# A minibinder on a Chloroflexota family 4 glycosyltransferase

The surface this binder covers is built from the target's C-terminal helix, a glycine-rich loop beside it, and neighbouring loops bearing arginines and aromatic rings. The target is a glycosyltransferase family 4 protein from a Chloroflexota bacterium, possibly just one domain of it. All structures here are computed rather than measured, so every effect on binding is a prediction.

Target sequence: MISYGFRAPAAAGALPQGIEPGFILAVGTIEPRKNYPRLLAAYRKLRSHPGAVPIVIGRRAGVPQLVIAGRPGWAYGDTLDRIQAEPGVKYLGHVDEPTLAALYENASVLALPSLYEGFGLPLLEAMARGVPAVIGRSGALPELAGGTAVEVDPEDVDAIAGALERLLSDGALRKKLGEAGRQRSAAFTWDRAAAETVEVLRRIGSAL

Starting binder: SLSLADKMAMYYPVVKKSKNKKLKALFQELMYLAFKLADDPEDFEENKKKFKKVLKEFEKEFDKEQ

Folding the sequences together gives this model.
């Protein structure tokens, strides 16, 4: 078992029914910070506007499913309705840890175009499993990725769609960035994790 | 008294060198929960409850090592 820094990956369970390997994965509570409305707009654009380079993931052609795992939040407006209605999107709600591990292990791309992330645990999980990511250039994400993810302005739907298309249409790039991400995640040692924990607790410890 | 951040910084060198697997597992869980608290404000109260529970268990185990 390869060590991925401070925490070994959870053992993966079964992939949920109706989910085919190679999907785009998004993880997080349905709330404005996670930017699902722009992710959905980008995904719709990607599916409706085929690029010059075909998308082929494994033996399947075309834009894969967008799989979203996360419980409904408090201030999501009609976002959940839009998620559930969008063709090609599979909404799983809350998933347990073995299922989440299976999702990370079977994703082709993580989409994390968040408007803000305090640490970026979904990105670290994807990196540890060699899953390349599209990330919002915001909060903690650029430093955590260290050049191993495709960074976009999270308010730019065209940039999000373009980054997804780039990763989905270029298997060599996915492999290159995935391997770089895995290597970077291994450098997230116990020493680094402890230092980051102390920094987090300085910011939020008074609320505890 | 020490802040929670200062306590964690003080605990870590002992945990790093410890052979106590339970102590290490509890500290690892504390780090994971701290990251979840930072990343997931919608579950903040649930994760806070879990963090406090694990911290209590950790500190009991830590005191045995002293």
């Amino acid at each position: 078992m390869i060590s991925y820094g401070f925490r070994a990956p959870a053992a993966a369970g079964a992939l949920p029914q109706g989910i085919e390997p190679g999907f785009i994965l998004a993880v997080g509570t349905i709330e404005p910070r996670k930017n699902y409305p722009r992710l959905l707009a980008a995904y719709r654009k990607l599916r409706s506007h085929p690029g010059a380079v075909p998308i082929v993931i494994g033996r399947r052609a075309g834009v894969p499913q967008l799989v979203i795992a996360g419980r409904p939040g408090w201030a999501y407006g009609d976002t959940l309705d839009r998620i559930q209605a969008e063709p090609g999107v599979k909404y799983l709600g809350h998933v347990d840890e073995p299922t989440l591990a299976a999702l990370y292990e079977n994703a082709s791309v993580l989409a994390l175009p968040s408007l803000y992330e305090g640490f970026g645990l979904p990105l670290l999980e994807a990196m540890a499993r060699g899953v390349p990511a599209v990330i919002g250039r915001s909060g903690a994400l650029p430093e955590l990725a260290g050049g191993t993810a495709v960074e976009v302005d999270p308010e730019d739907v065209d940039a999000i769609a373009g980054a997804l298309e780039r990763l989905l249409s270029d298997g060599a790039l996915r492999k290159k960035l995935g391997e770089a991400g895995r290597q970077r995640s291994a450098a997230f040692t116990w020493d680094r994790a402890a230092a980051e924990t102390v920094e987090v607790l300085r910011r939020i410890g008074s609320a505890l | 008294s020490l802040s929670l951040a200062d306590k964690m910084a003080m605990y870590y060198p002992v945990v790093k060198k410890s052979k106590n697997k339970k102590l290490k597992a509890l500290f690892q869980e504390l780090m994971y929960l701290a990251f979840k608290l930072a990343d997931d404000p919608e579950d903040f109260e649930e994760n806070k409850k879990k963090f406090k529970k694990v911290l209590k268990e950790f500190e009991k185990e830590f005191d045995k090592e002293q």

The binder has 66 residues in three helices. Helices 1 and 2 lie against the target's terminal helix, from Trp190 onward, and helix 3 meets its end at Leu208. Binder Asp39 reaches the target's Phe119–Leu121 loop, and the turn after it faces target Thr29, Arg71 and Trp74. Each round makes substitutions in the running best binder.

## Round 1

With alanine 5 to isoleucine, valine 15 to isoleucine, lysine 24 to tyrosine and tyrosine 32 to glutamate in place, predicted binding is far worse than for the starting design. No reliable pose emerges, so the cause is uncertain. Binder Ala5 previously sat against target Leu201 and Arg202, and Tyr32 against Arg7 and Leu121; crowding the first site or removing the ring from the second could hurt.

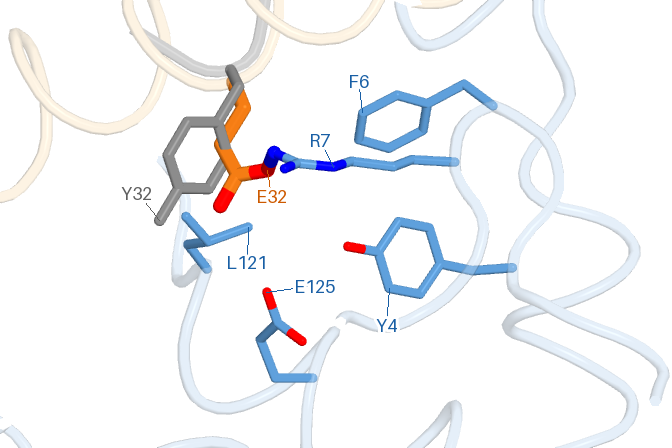
Tyrosine 32 to glutamate near target Arg7 and Leu121, with the old side chain gray, the new one orange and target residues blue. In every panel, a dashed line is a polar contact in that particular model; the discussion ignores those that don't recur across predictions.

## Round 2

The variant with glutamate 29 to tryptophan and tyrosine 32 to asparagine is predicted to bind less tightly than the running best. Binder Trp29 gives up the salt bridge to target Arg7 and finds no stable partner. Asn32 hydrogen-bonds to that arginine but leaves Leu121, probably a poor exchange for an aromatic ring.

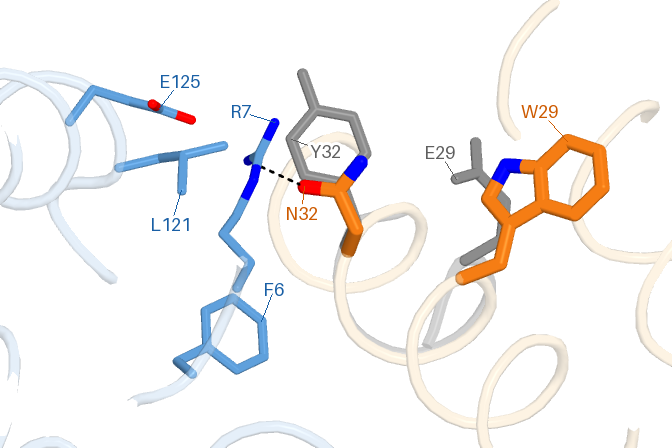
Tyrosine 32 to asparagine and glutamate 29 to tryptophan near target Arg7 and Leu121.

## Round 3

Calculations indicate that leucine 4 to lysine, aspartate 39 to histidine and phenylalanine 44 to tyrosine together disfavor the complex. Binder Asp39 hydrogen-bonded to the backbone of target Phe119, Gly120 and Leu121, a classic way to seat a carboxylate. His39 merely rests against Phe119. Tyr44 only grazes target Leu208, while Lys4 trades Leu201 for Gly205.

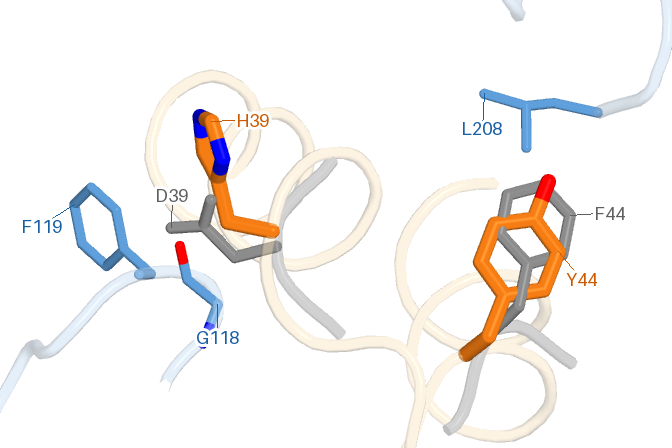
Aspartate 39 to histidine and phenylalanine 44 to tyrosine near target Phe119 and Leu208, with the old binder laid onto the new pose.

## Round 4

Set against the running best, phenylalanine 35 to leucine with aspartate 43 to asparagine ranks higher for predicted binding. Binder Leu35 keeps target Phe119 and Glu196 and adds Leu121, but reaches less of the terminal helix. Asn43 swaps a salt bridge with target Arg71 for a hydrogen bond to Thr29. Binder Asp39 now also touches Leu121, so the smaller leucine may let that loop settle closer. Both substitutions carry forward.

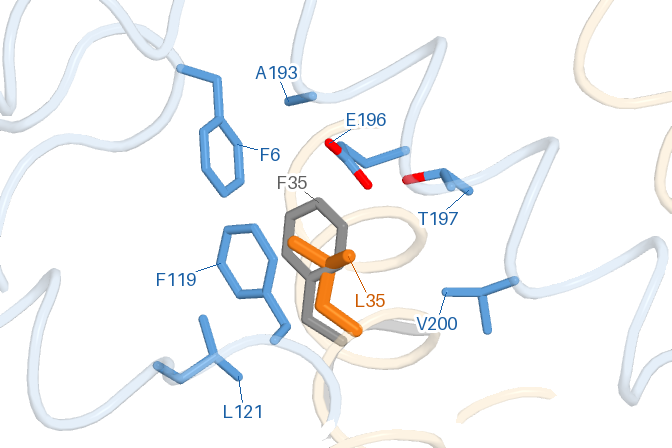
Phenylalanine 35 to leucine among target Phe119, Leu121 and Glu196.

## Round 5

The combined effect of glutamine 28 to glutamate, alanine 34 to valine, leucine 37 to methionine and alanine 38 to serine is to boost predicted binding. Binder Glu28 trades a hydrogen bond to target Phe6's backbone for one to Trp190. Val34 spans Thr197, Val200 and Leu201, where alanine reached only Leu201, plausibly filling spare room. Met37 keeps Leu208 but loses Ile204, and Ser38 stays against Val200. All four carry forward, with no way to divide the credit.

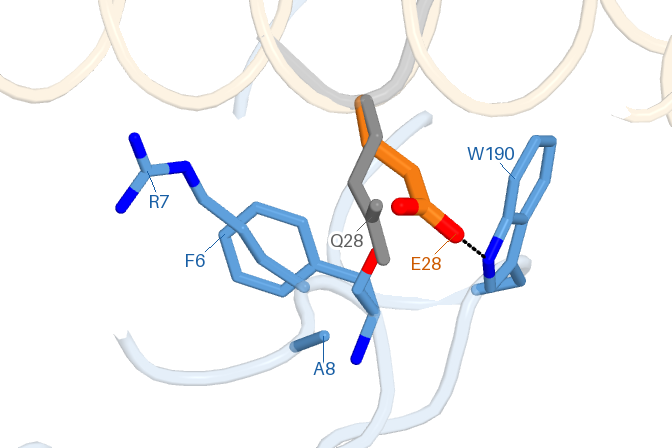
Glutamine 28 to glutamate beside target Phe6, Arg7 and Trp190.

## Round 6

With methionine 31 to isoleucine and aspartate 39 to glutamate, the modelled binder engages the target far worse than the running best. Binder Ile31 retains target Phe6 and Ala193 but loses Trp190, Ala194 and Thr197, suggesting that methionine's flexible reach matters. Glu39 preserves the bonds to the glycine-rich loop, though its backbone no longer bonds to target Arg33.

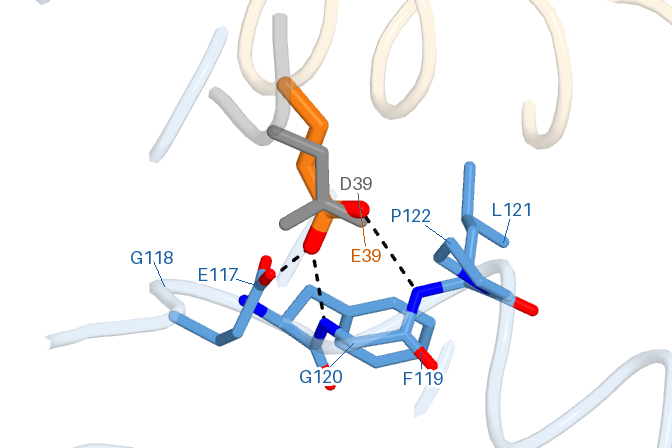
Aspartate 39 to glutamate against target Phe119, Gly120 and Leu121.

## Round 7

The variant carrying alanine 5 to leucine, lysine 24 to tyrosine and aspartate 40 to glutamate is expected to bind less tightly than the running best. Binder Leu5 exchanges target Arg202 for Val198, and Tyr24 adds a hydrogen bond to Trp190. However, Glu40 loses the bond to target Thr29, and binder Leu35 slips off Phe6 and Leu121. The larger side chains may shift the binder's seating.

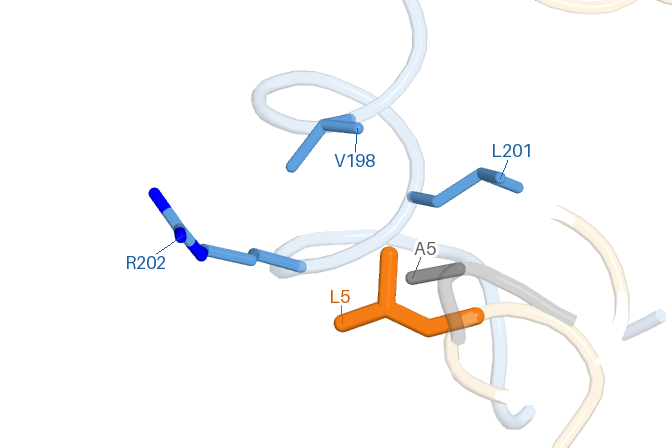
Alanine 5 to leucine near target Val198, Leu201 and Arg202.

## Round 8

By calculation, leucine 4 to lysine, lysine 24 to glutamate and glutamate 28 to glutamine strongly disfavor complex formation. Binder Lys4 loses target Leu201, as in round 3. Glu24 still touches Trp190 but brings negative charge toward the region of target Asp191. Gln28 returns to its original contacts, giving up the Trp190 hydrogen bond. These modest changes do not fully explain so large a drop.

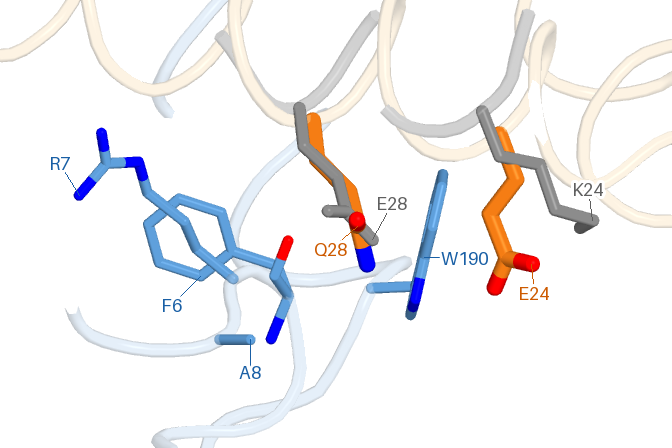
Glutamate 28 to glutamine and lysine 24 to glutamate near target Phe6 and Trp190.

## Round 9

Compared with the running best, valine 15 to methionine, methionine 31 to tryptophan, aspartate 39 to glutamate and lysine 48 to tryptophan rank far lower for predicted binding. The complex cannot be placed with confidence. Binder Met31 was enclosed by target Phe6, Trp190 and the terminal helix, where an indole may not fit. Lys48's bond to the backbone of target Ala207 is also at risk.

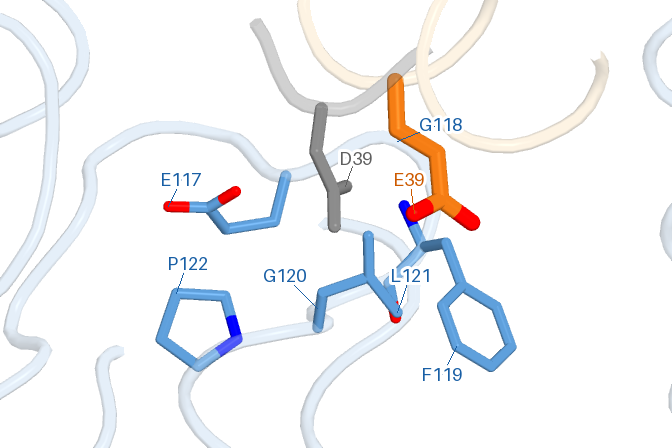
Aspartate 39 to glutamate near target Phe119, Gly120 and Leu121, with the variant laid onto the earlier design's pose.

## Round 10

What alanine 5 to valine, valine 15 to tyrosine and phenylalanine 27 to tryptophan do is sharply reduce predicted binding. Again there is no trustworthy pose. Binder Val15 and Phe27 both leaned on target Trp190, so enlarging them together may overcrowd that ring.

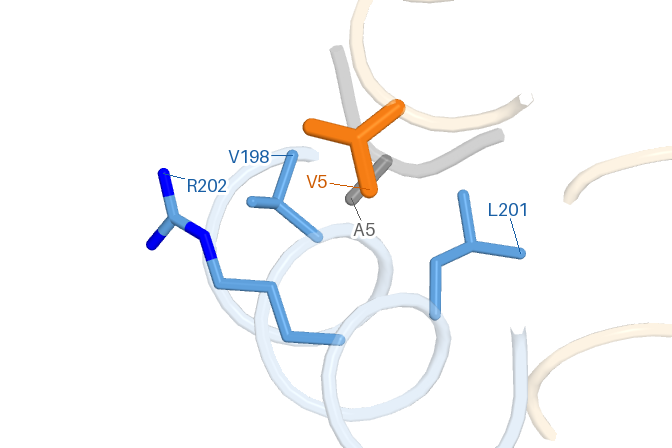
Alanine 5 to valine near target Val198, Leu201 and Arg202.

## Round 11

With methionine 8 to phenylalanine, proline 13 to lysine and phenylalanine 27 to methionine, the target is predicted to be engaged better than by the running best. Binder Met8 reached only target Leu201, whereas Phe8 also covers Ala194, Thr197 and Val198, a largely nonpolar patch suited to a ring. Met27 keeps Trp190. Position 13 stays off the target, though removing proline may steady helix 1. The contacts point to Phe8 without isolating it, and all three carry forward.

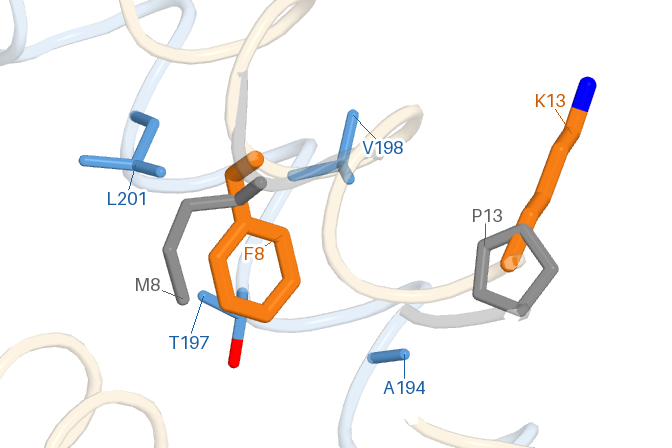
Methionine 8 to phenylalanine and proline 13 to lysine, with target Ala194, Thr197, Val198 and Leu201.

## Round 12

The variant with glutamate 28 to glutamine, glutamate 29 to lysine, tyrosine 32 to isoleucine and glutamate 42 to lysine is predicted to bind far less tightly than the running best. Binder Gln28 loses the hydrogen bond to target Trp190, Lys29 the Arg7 salt bridge, and Lys42 the hydrogen bonds to Trp74. Ile32 scarcely reaches Leu121. Removing acids from a face that meets target arginines probably compounds these losses.

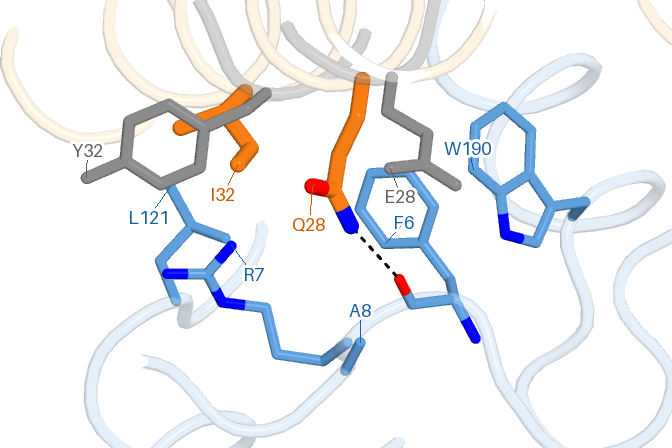
Glutamate 28 to glutamine and tyrosine 32 to isoleucine near target Arg7, Leu121 and Trp190.

## Round 13

The calculations show valine 34 to phenylalanine with proline 41 to alanine strongly disfavoring the complex. Binder Phe34 leaves target Val200 and reaches Leu208, while binder Met31 loses Thr197, as though the ring props the helices apart. Pro41 made little contact, but its rigidity may have shaped the turn.

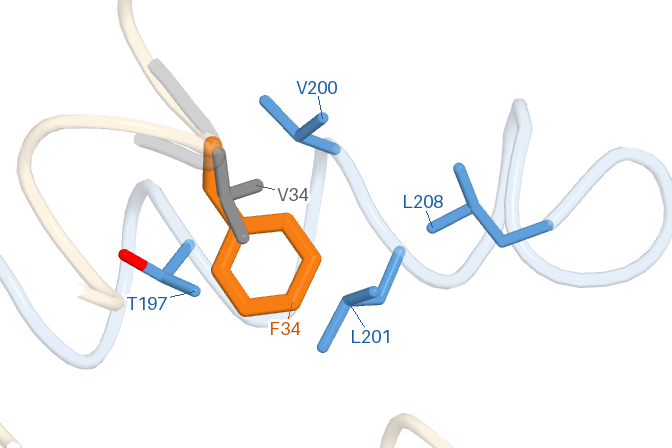
Valine 34 to phenylalanine near target Thr197, Val200, Leu201 and Leu208.

## Round 14

Against the running best, tyrosine 12 to phenylalanine, glutamate 28 to aspartate and glutamate 42 to alanine rank far lower for predicted binding. Without its hydroxyl, binder Phe12 loses the hydrogen bonds to target Trp190 and Asp191. It moves onto Thr197 and Val198, apparently displacing binder Phe8. Asp28 still bonds to target Trp190, but Ala42 cannot hydrogen-bond to Trp74.

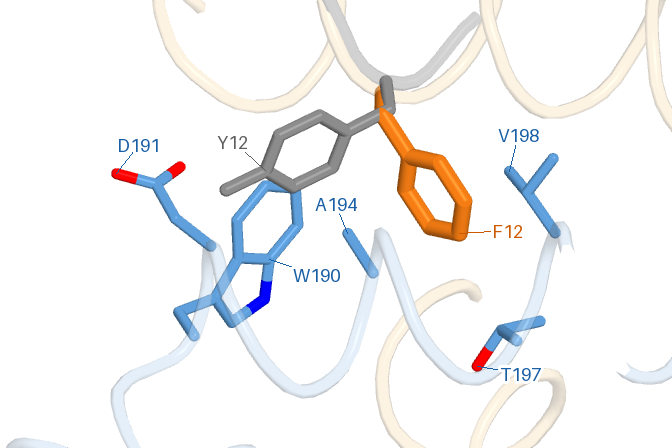
Tyrosine 12 to phenylalanine near target Trp190, Asp191, Thr197 and Val198.

## Round 15

Valine 34 to threonine and leucine 35 to tyrosine together cut predicted binding sharply. Binder Thr34 keeps valine's contacts but puts a hydroxyl into largely nonpolar surroundings. Tyr35 loses target Glu196, and binder Asp39 loses its hold on Phe119. As round 4 hinted, a ring at position 35 may interfere with seating against this loop.

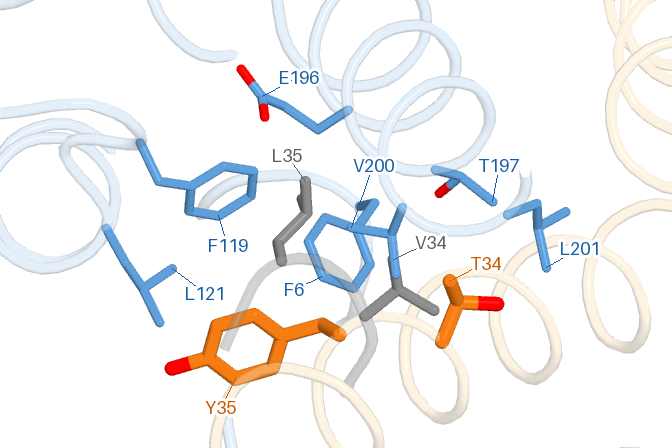
Leucine 35 to tyrosine and valine 34 to threonine near target Phe119, Glu196 and Val200.

## Round 16

With tyrosine 32 to asparagine and valine 34 to isoleucine in place, predicted engagement is far worse than for the running best. Binder Asn32 again bonds to target Arg7 and abandons Leu121. Ile34 touches the same residues as valine, so the contacts reveal no benefit from its extra carbon. The lost tyrosine is a reasonable suspect, though tight space at position 34 could contribute.

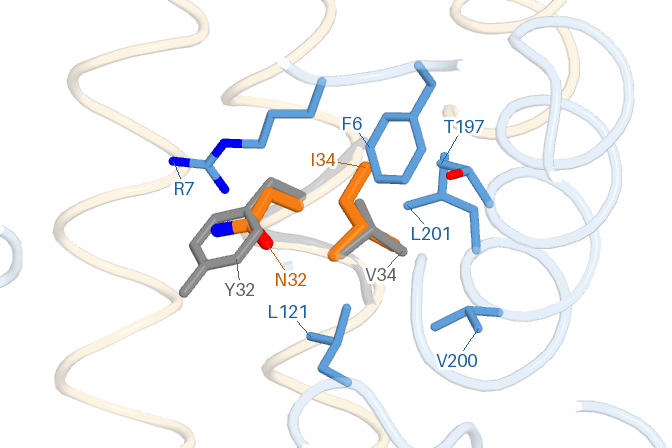
Valine 34 to isoleucine and tyrosine 32 to asparagine near target Arg7, Leu121 and Val200.

## What this target wants

The best design is the round 11 variant, which combines the substitutions of rounds 4, 5 and 11 and has far better predicted binding than the start. Its interface is confidently modelled, and there binder Ser38 also hydrogen-bonds to target Arg203, while binder Glu46 pairs with Arg71.

Final binder: SLSLADKFAMYYKVVKKSKNKKLKALMEELMYLVLKMSDDPENFEENKKKFKKVLKEFEKEFDKEQ

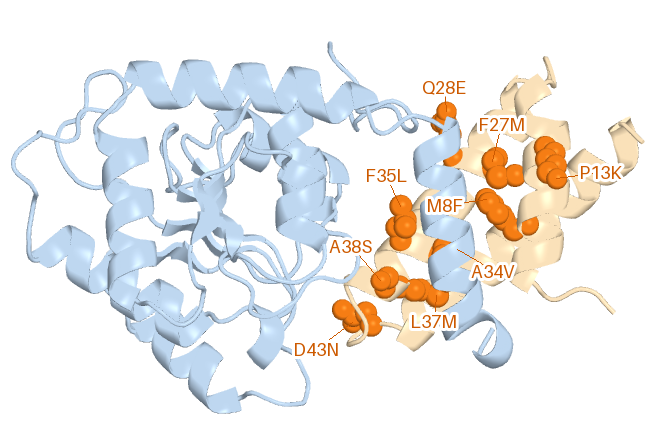
The final complex, with the target pale blue, the binder pale orange and side chains that differ from the start as orange spheres.

Since substitutions always came in groups, preferences at single positions are inferences. Along the target's terminal helix, the predictions favor closely fitted hydrophobic side chains on the binder: leucine at 4, a small alanine at 5, phenylalanine at 8, flexible methionine at 31 and compact valine at 34. Beside the glycine-rich loop, they favor leucine at 35 over an aromatic, with tyrosine at 32 bridging target Arg7 and Leu121.

The favored polar anchors are binder Asp39 on the backbone of target Phe119–Leu121, Tyr12 on target Asp191, Glu28 on target Trp190, Glu29 on target Arg7, Asp40 on target Thr29 and Glu42 on target Trp74.

The predictions argue against stripping or reversing those acids, lengthening Asp39 or Asp40, removing the Tyr12 hydroxyl, and putting lysine at binder position 4. They also discourage large rings at binder positions 31, 34 and 35, or added together at 15 and 27 around target Trp190.